User: My target is a zinc finger CHCC-type domain-containing protein from Hyphomicrobiales, and my binder is an antibody Fv.

Target: MDNRINHFQNDKGYNIIKIGVKKFMCAGASPPMDHPHIFINMGDENEKRCPYCSTIYCFDSSLGQEETSPKGCLLLI

Starting design: VH: EVQLVQSGAEVKKPGSSVKVSCKASGYTFRRSNISWVRQAPGQGLEWMGVIIVIIDDTNYAQKFQGRVTITADESTSTAYMELSSLRSEDTAVYYCARSGNGSAFILHYWGQGTLVTVSS VL: NFMLTQPHSVSESPGKTVTISCTRSSGSIRIIFVQWYQQRPGSAPTTVIYEDNKRPSGVPDRFSGSIDSSSNSASLTISGLKTEDEADYYCQSADIDTYEYVFGGGTKLTVL

Structure prediction before any mutation:
Amino acid sequence: MDNRINHFQNDKGYNIIKIGVKKFMCAGASPPMDHPHIFINMGDENEKRCPYCSTIYCFDSSLGQEETSPKGCLLLI
Amino acid sequence: EVQLVQSGAEVKKPGSSVKVSCKASGYTFRRSNISWVRQAPGQGLEWMGVIIVIIDDTNYAQKFQGRVTITADESTSTAYMELSSLRSEDTAVYYCARSGNGSAFILHYWGQGTLVTVSS
Amino acid sequence: NFMLTQPHSVSESPGKTVTISCTRSSGSIRIIFVQWYQQRPGSAPTTVIYEDNKRPSGVPDRFSGSIDSSSNSASLTISGLKTEDEADYYCQSADIDTYEYVFGGGTKLTVL
Repeated sequence: MDNRINHFQNDKGYNIIKIGVKKFMCAGASPPMDHPHIFINMGDENEKRCPYCSTIYCFDSSLGQEETSPKGCLLLI
Repeated sequence: EVQLVQSGAEVKKPGSSVKVSCKASGYTFRRSNISWVRQAPGQGLEWMGVIIVIIDDTNYAQKFQGRVTITADESTSTAYMELSSLRSEDTAVYYCARSGNGSAFILHYWGQGTLVTVSS
Repeated sequence: NFMLTQPHSVSESPGKTVTISCTRSSGSIRIIFVQWYQQRPGSAPTTVIYEDNKRPSGVPDRFSGSIDSSSNSASLTISGLKTEDEADYYCQSADIDTYEYVFGGGTKLTVL
């Protein structure tokens, strides 16, 4: 229950990452190609673009809160 | 190295407005979240609002909604905070602060502060 | 919105250890990282702890941060107290629902 807000990372440069949450942080790529971790809230929408790295995040209710598609985009912190 | 240099102290009359500047260096300004935080004499830190420069989007603390305007000028790498309808209770040191590359909610770099005195 | 509650003041002798609490009134303290700022008189705040428990370069390792989910609080612990540690300390977090930054009320540390 006490989970920190999820942070997602896009080291592979995917255009779209599907995620199971609507409130999250985008970290961009690993340092030194990271950007300020920005909070994104999709609200009633099912997708949002990160203003720093242009990654499009799409909500997919079939995914768990720590799952991504493509896999491996959760930043463990 | 990141530096935030603020405009100098101001003395204002009640009912007027003040606009404080915060010039950034040592970092790409467009990739900044700039917050304004004030501190009345002998009091704690009070967050006023933030601008997310890259999308020109602002969010203000409820207490200041309607009186505060935060803007940014990318051509001069300068953020501004304007507070209107000043009262004696607005006498405070006003700080700008920004994040590093970690969480945008971290106020890692702080300006030197600008004393604004509101008196008759 | 939530509040962050700190004790108004704490005091302790040089060489001893002090812990400053920061209790979140609603919602989990874990959801968003907690920061701690030190402010000496006449100076701008500086960061002593970020992301719950990390120290910026130049901050001594006698400063540490922690989170306690059961009390819904963060703590700043300063061991080996020095007179130079006498300052005001603020915790800070954020409300993700309103996108507002939230400061604790501040704690004055006196080193006697």

How does the design sit?

Advisor: CDR-H3 pairs its backbone with target His37, and CDR-L1 does likewise with target Ile5. VH Phe105, VL Ile96 and VL Tyr99 gather around target Phe39, while CDR-H1 and CDR-H2 cover target Pro51 and Tyr52. Salt bridges join VL Asp52 to target Arg4 and VL Asp97 to target Lys23.

Numbering is sequential along each chain. All structures and outcomes here are predictions, and real binding may differ.

User: What does VL I96Y do in the first round?

Advisor: It ranks lower than the parent sequence, the best design so far. The CDR-L3 isoleucine lies against target Ile5 and Phe39. Tyrosine may be too bulky there, but the variant cannot be placed reliably.

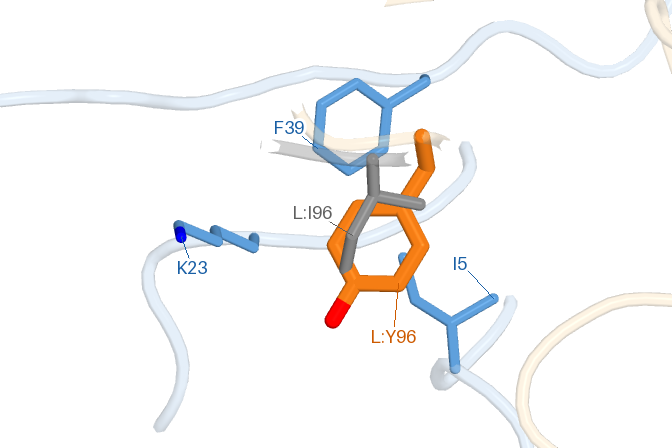
VL I96Y near target Ile5, Lys23 and Phe39, with the old side chain gray, the new one orange and target residues blue. Here and below, any dashes link polar atoms that lie close in one sampled model; the description keeps to bonds found in a majority of the models.

User: And VH I54W?

Advisor: The predicted effect is negative. This CDR-H2 isoleucine rests on target Tyr52. Tryptophan could crowd that contact, though its position is uncertain.

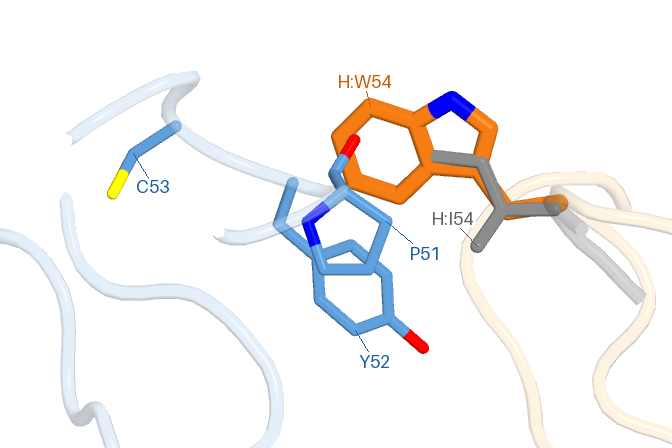
VH I54W, laid onto the parent's pose, beside target Pro51, Tyr52 and Cys53.

User: What about VH S103R?

Advisor: It ranks far worse. The CDR-H3 serine only grazes target Met25 and His37. A long, charged arginine may not fit there, but no dependable pose shows the cause.

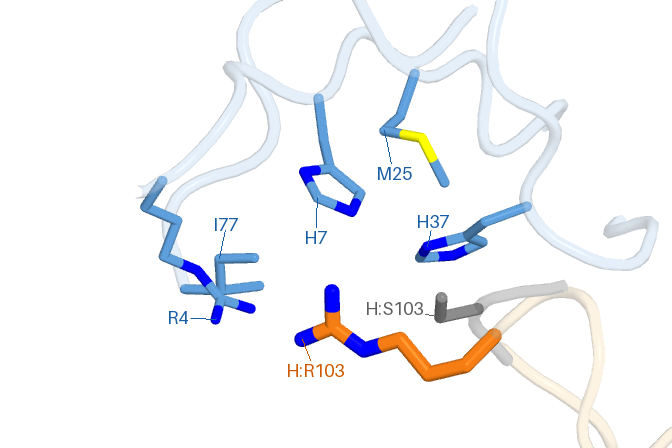
VH S103R with target Arg4, His7, Met25, His37 and Ile77.

User: And VH S103P, at the same position?

Advisor: The ranking hardly moves. Proline contacts target His37, and neighboring loops gain contacts with target Phe39, Asn41 and Tyr52. A compact residue seems tolerated, but serine stays.

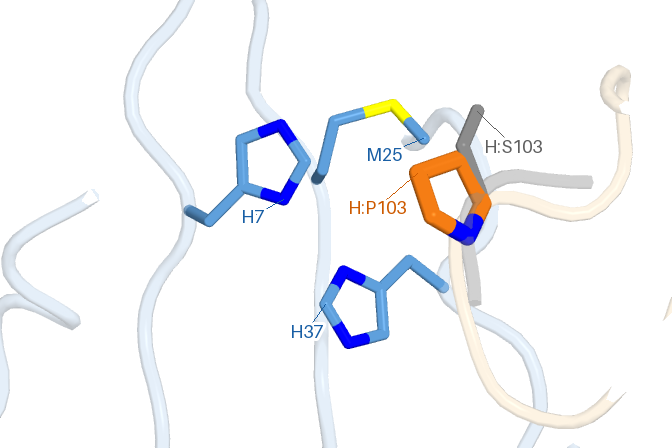
VH S103P with target His7, Met25 and His37.

User: How does VL F33H/Y99H fare?

Advisor: The pair is predicted to impair binding. VL Phe33 lies against target Arg4 and Ile77, and VL Tyr99 against target Phe39. Histidines offer smaller, polar rings, but the pose is uncertain and neither mutation can be singled out.

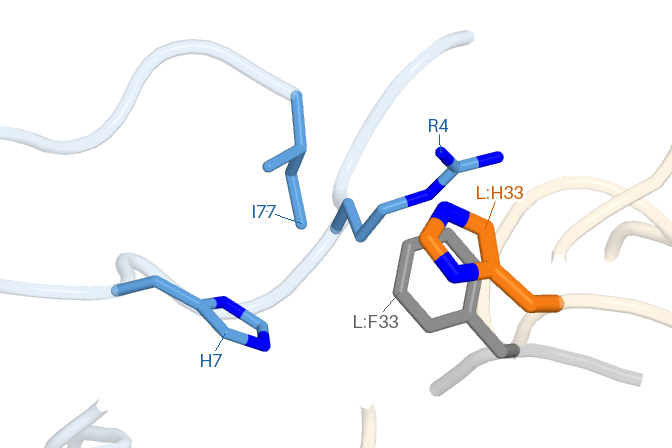
VL F33H with target Arg4, His7 and Ile77.

User: What happens with VL I32M?

Advisor: It ranks much lower. The branched CDR-L1 isoleucine meets target Ile5. Flexible methionine may support the loop less well, although its contacts cannot be trusted.

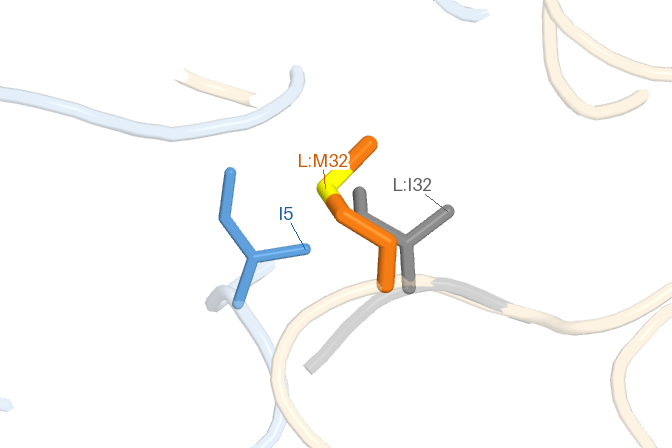
VL I32M beside target Ile5.

User: And VH R31T/VL D97Q?

Advisor: This ranks worse. In the parent sequence, VH Arg31 leans on target Tyr52 and VL Asp97 pairs with target Lys23. Neutral glutamine cannot keep that salt bridge, which may matter, but two mutations and an unresolved pose leave the cause open.

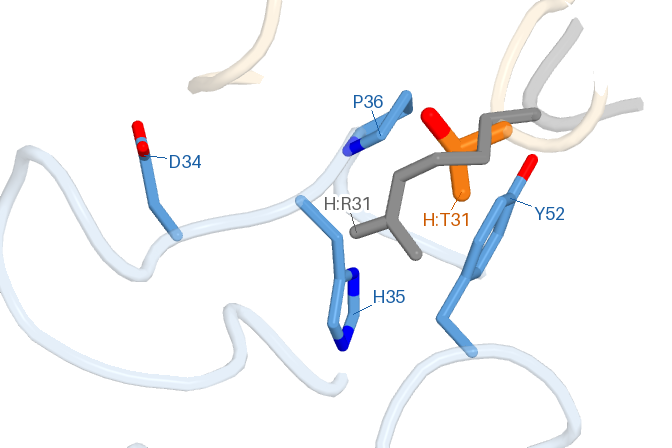
VH R31T with target Asp34, His35, Pro36 and Tyr52.

User: What about VH N101M/VL F33D?

Advisor: The predicted effect is neutral. Methionine trades a backbone hydrogen bond with target His37 for packing along target Asp34, His35 and Pro36. Aspartate gives up the ring's contacts with target Arg4 and Ile77, merely brushing the arginine, while VL Arg30 no longer sits near that like charge. Gains and losses may cancel, and neither mutation is kept.

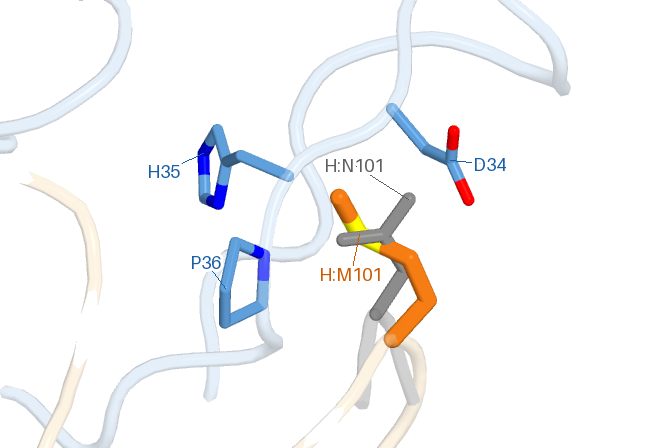
VH N101M with target Asp34, His35 and Pro36.

User: What does VH R31A do?

Advisor: It ranks about level and is not kept. Alanine only skims target Pro36 and Tyr52, so the arginine's packing on that tyrosine seems dispensable here.

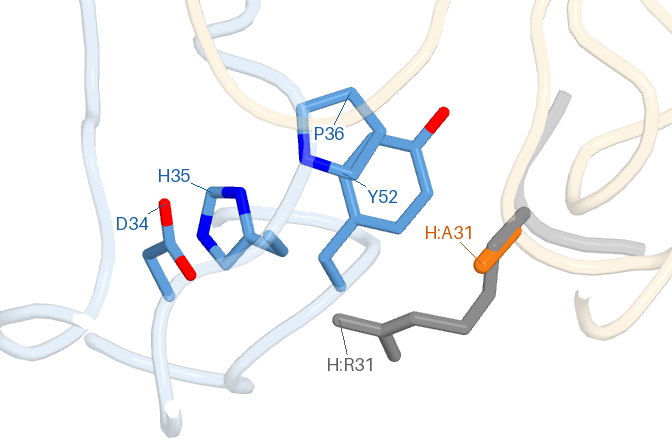
VH R31A with target Asp34, His35, Pro36 and Tyr52.

User: And VH G102T?

Advisor: Predicted binding is essentially unchanged. The backbone bond to target His37 survives the added side chain, and VL Arg30 gains a salt bridge with target Asp2. Glycine stays.

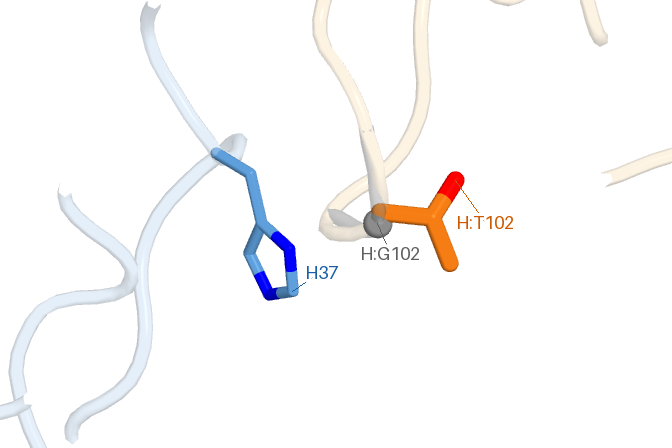
VH G102T beside target His37.

User: How about VL Y99E?

Advisor: It ranks far higher and becomes the parent sequence. Glutamate still touches target Phe39 from CDR-L3, so that contact needs no ring. Elsewhere, VH Ala104 meets target Ile38 and VL Arg30 pairs with target Asp2. The interface may settle better, but these contacts do not fully explain so large a gain.

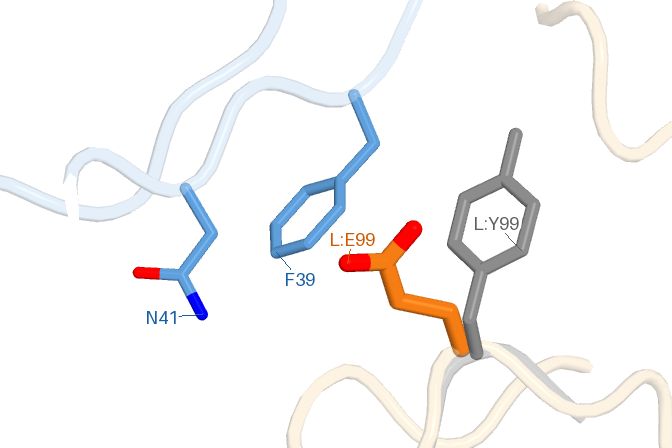
VL Y99E with target Phe39 and Asn41.

User: On that background, what does VL I31W do?

Advisor: Its predicted effect is negative. Tryptophan keeps isoleucine's backbone bond and packing with target Ile5 and also reaches target Asn3 and Arg4. The broader contact brings no benefit, and the reason for the drop is unclear.

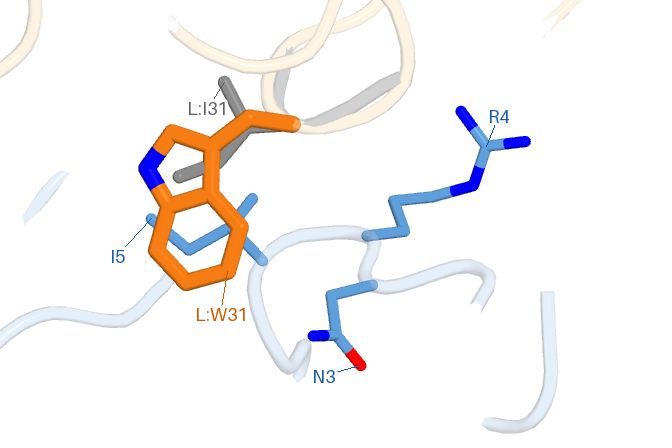
VL I31W with target Asn3, Arg4 and Ile5.

User: And VH G100Y?

Advisor: It ranks lower. Glycine lightly touches target Pro36, whereas tyrosine finds no consistent partner, and VH Ala104 loses target Ile38. Glycine's flexibility may help shape CDR-H3.

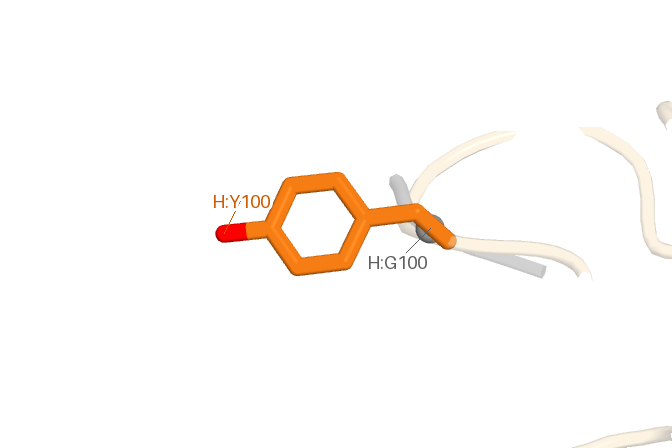
VH G100Y, with no target residue close enough to draw.

User: What about VH G102N/VL I31R?

Advisor: Together they are predicted to impair binding. Asparagine still bonds to target His37, but no longer backbone to backbone, and VH Ala104 loses target Ile38. Arginine preserves the contacts with target Ile5 and adds a hydrogen bond to the backbone of target Asn3. Disturbed CDR-H3 pairing is plausible, though either mutation could be responsible.

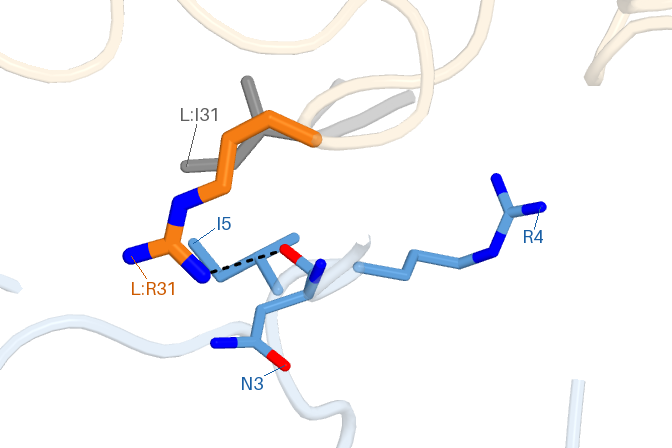
VL I31R with target Asn3, Arg4 and Ile5.

User: How does VH N33V fare?

Advisor: It is predicted to improve binding greatly and is carried forward. This CDR-H1 position exchanges a hydrogen bond to target Tyr52 for nonpolar contact with target Pro36. The backbone of VH Arg31 now bonds to that tyrosine, and VH Asn101 engages target Asp34 and His35, although contacts with target Pro51 and Asp2 are lost. A small hydrophobic residue may seat the neighboring loops better.

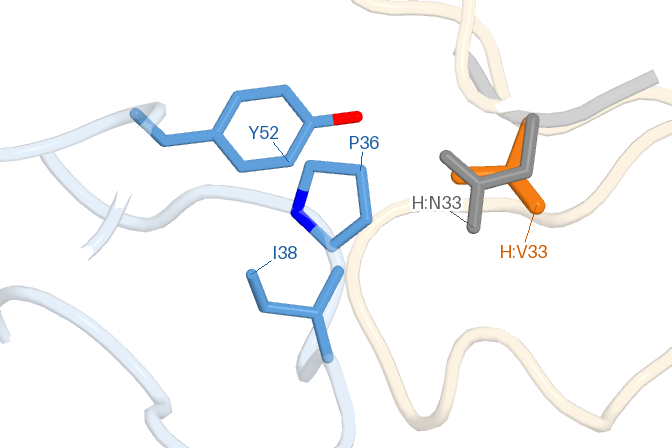
VH N33V with target Pro36, Ile38 and Tyr52.

User: And VH A104M/VL R30D?

Advisor: The predicted effect is positive, and both enter the parent sequence. Methionine retains alanine's backbone bond to target His37 and extends its packing from target Ile38 to Phe39. Aspartate keeps a backbone bond to target Arg4 while removing a like charge beside it. Nearby contacts shift, with VH Ile52 moving from target Tyr52 to Ile38 and VH Val33 leaving target Pro36. Fuller packing and reduced repulsion could both help, but this round cannot separate them.

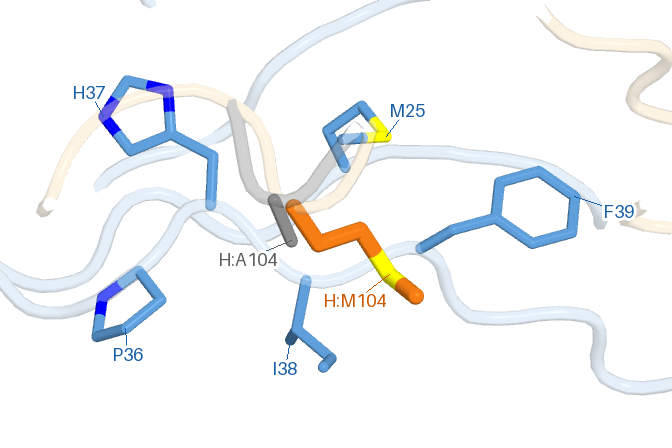
VH A104M with target Met25, Pro36, His37, Ile38 and Phe39.

User: What does VH M104Y do?

Advisor: It ranks worse. Tyrosine keeps methionine's contacts with target His37, Ile38 and Phe39, but VH Asn101 loses target His35 and VL Ser28 loses target Asn3. The rigid ring may shift the binder where methionine can adapt.

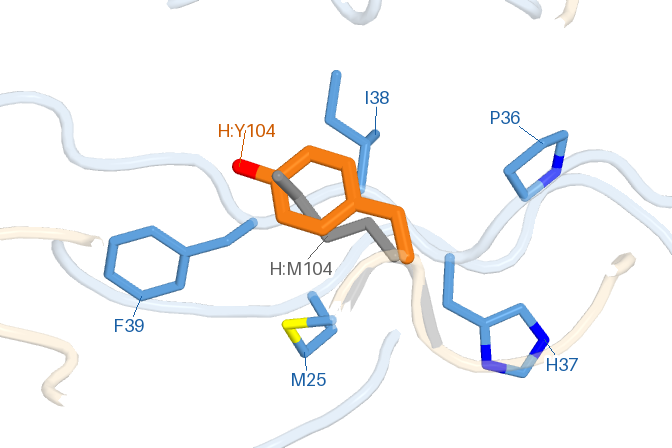
VH M104Y with target Met25, Pro36, His37, Ile38 and Phe39.

User: And VH S103N/VL I31T?

Advisor: This pair ranks lower. Asparagine sits more fully against target Met25 and His37, but VH Asn101 loses its packing with target Asp34 and His35. The smaller, polar threonine keeps the backbone bond to target Ile5 without isoleucine's packing. Either loss could contribute.

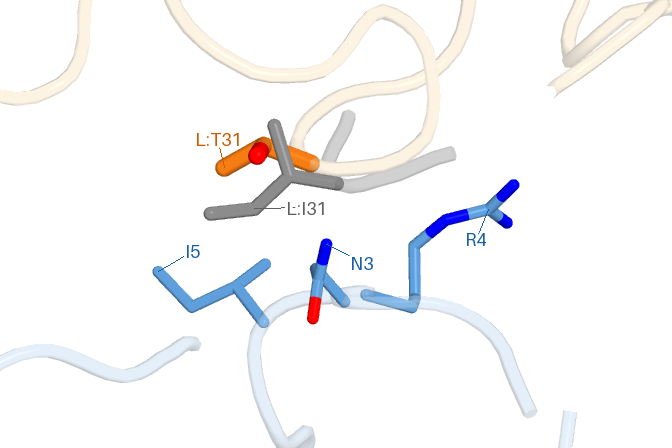
VL I31T with target Asn3, Arg4 and Ile5.

User: Which design ranks best overall?

Advisor: The one carrying VH N33V/A104M and VL R30D/Y99E. It ranks far above the start, and its interface is predicted with confidence.

Its sequence is: VH: EVQLVQSGAEVKKPGSSVKVSCKASGYTFRRSVISWVRQAPGQGLEWMGVIIVIIDDTNYAQKFQGRVTITADESTSTAYMELSSLRSEDTAVYYCARSGNGSMFILHYWGQGTLVTVSS VL: NFMLTQPHSVSESPGKTVTISCTRSSGSIDIIFVQWYQQRPGSAPTTVIYEDNKRPSGVPDRFSGSIDSSSNSASLTISGLKTEDEADYYCQSADIDTEEYVFGGGTKLTVL

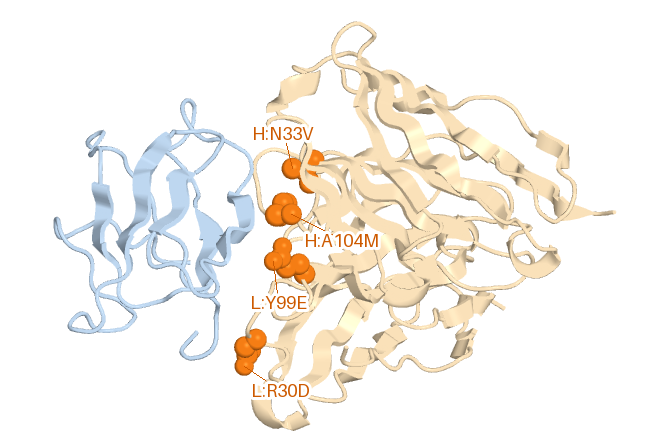
The whole complex, with the target pale blue, the binder pale orange and side chains that differ from the start as orange spheres.

User: What does this target want from a binder?

Advisor: The predictions favor backbone pairing, from VH Gly102 and Met104 to target His37 and from VL Ile31 to target Ile5, surrounded by hydrophobic packing. VH Met104, VH Phe105 and VL Ile96 enclose target Phe39, while VH Ile54 and Ile55 cover the target's Pro51 loop.

They also favor a small nonpolar residue at VH 33 and glutamate at VL 99. Acidic residues face the target's positive charges, with VL Asp52 and Asp30 near target Arg4 and VL Asp97 at target Lys23. The evidence for VL Asp30 comes only from its pairing with VH Met104.

The predictions argue against large aromatics at VH 54, 100 and 104 or VL 31 and 96, arginine at VH 103, and methionine at VL 32. Extra contacts alone do not reliably raise a design's rank.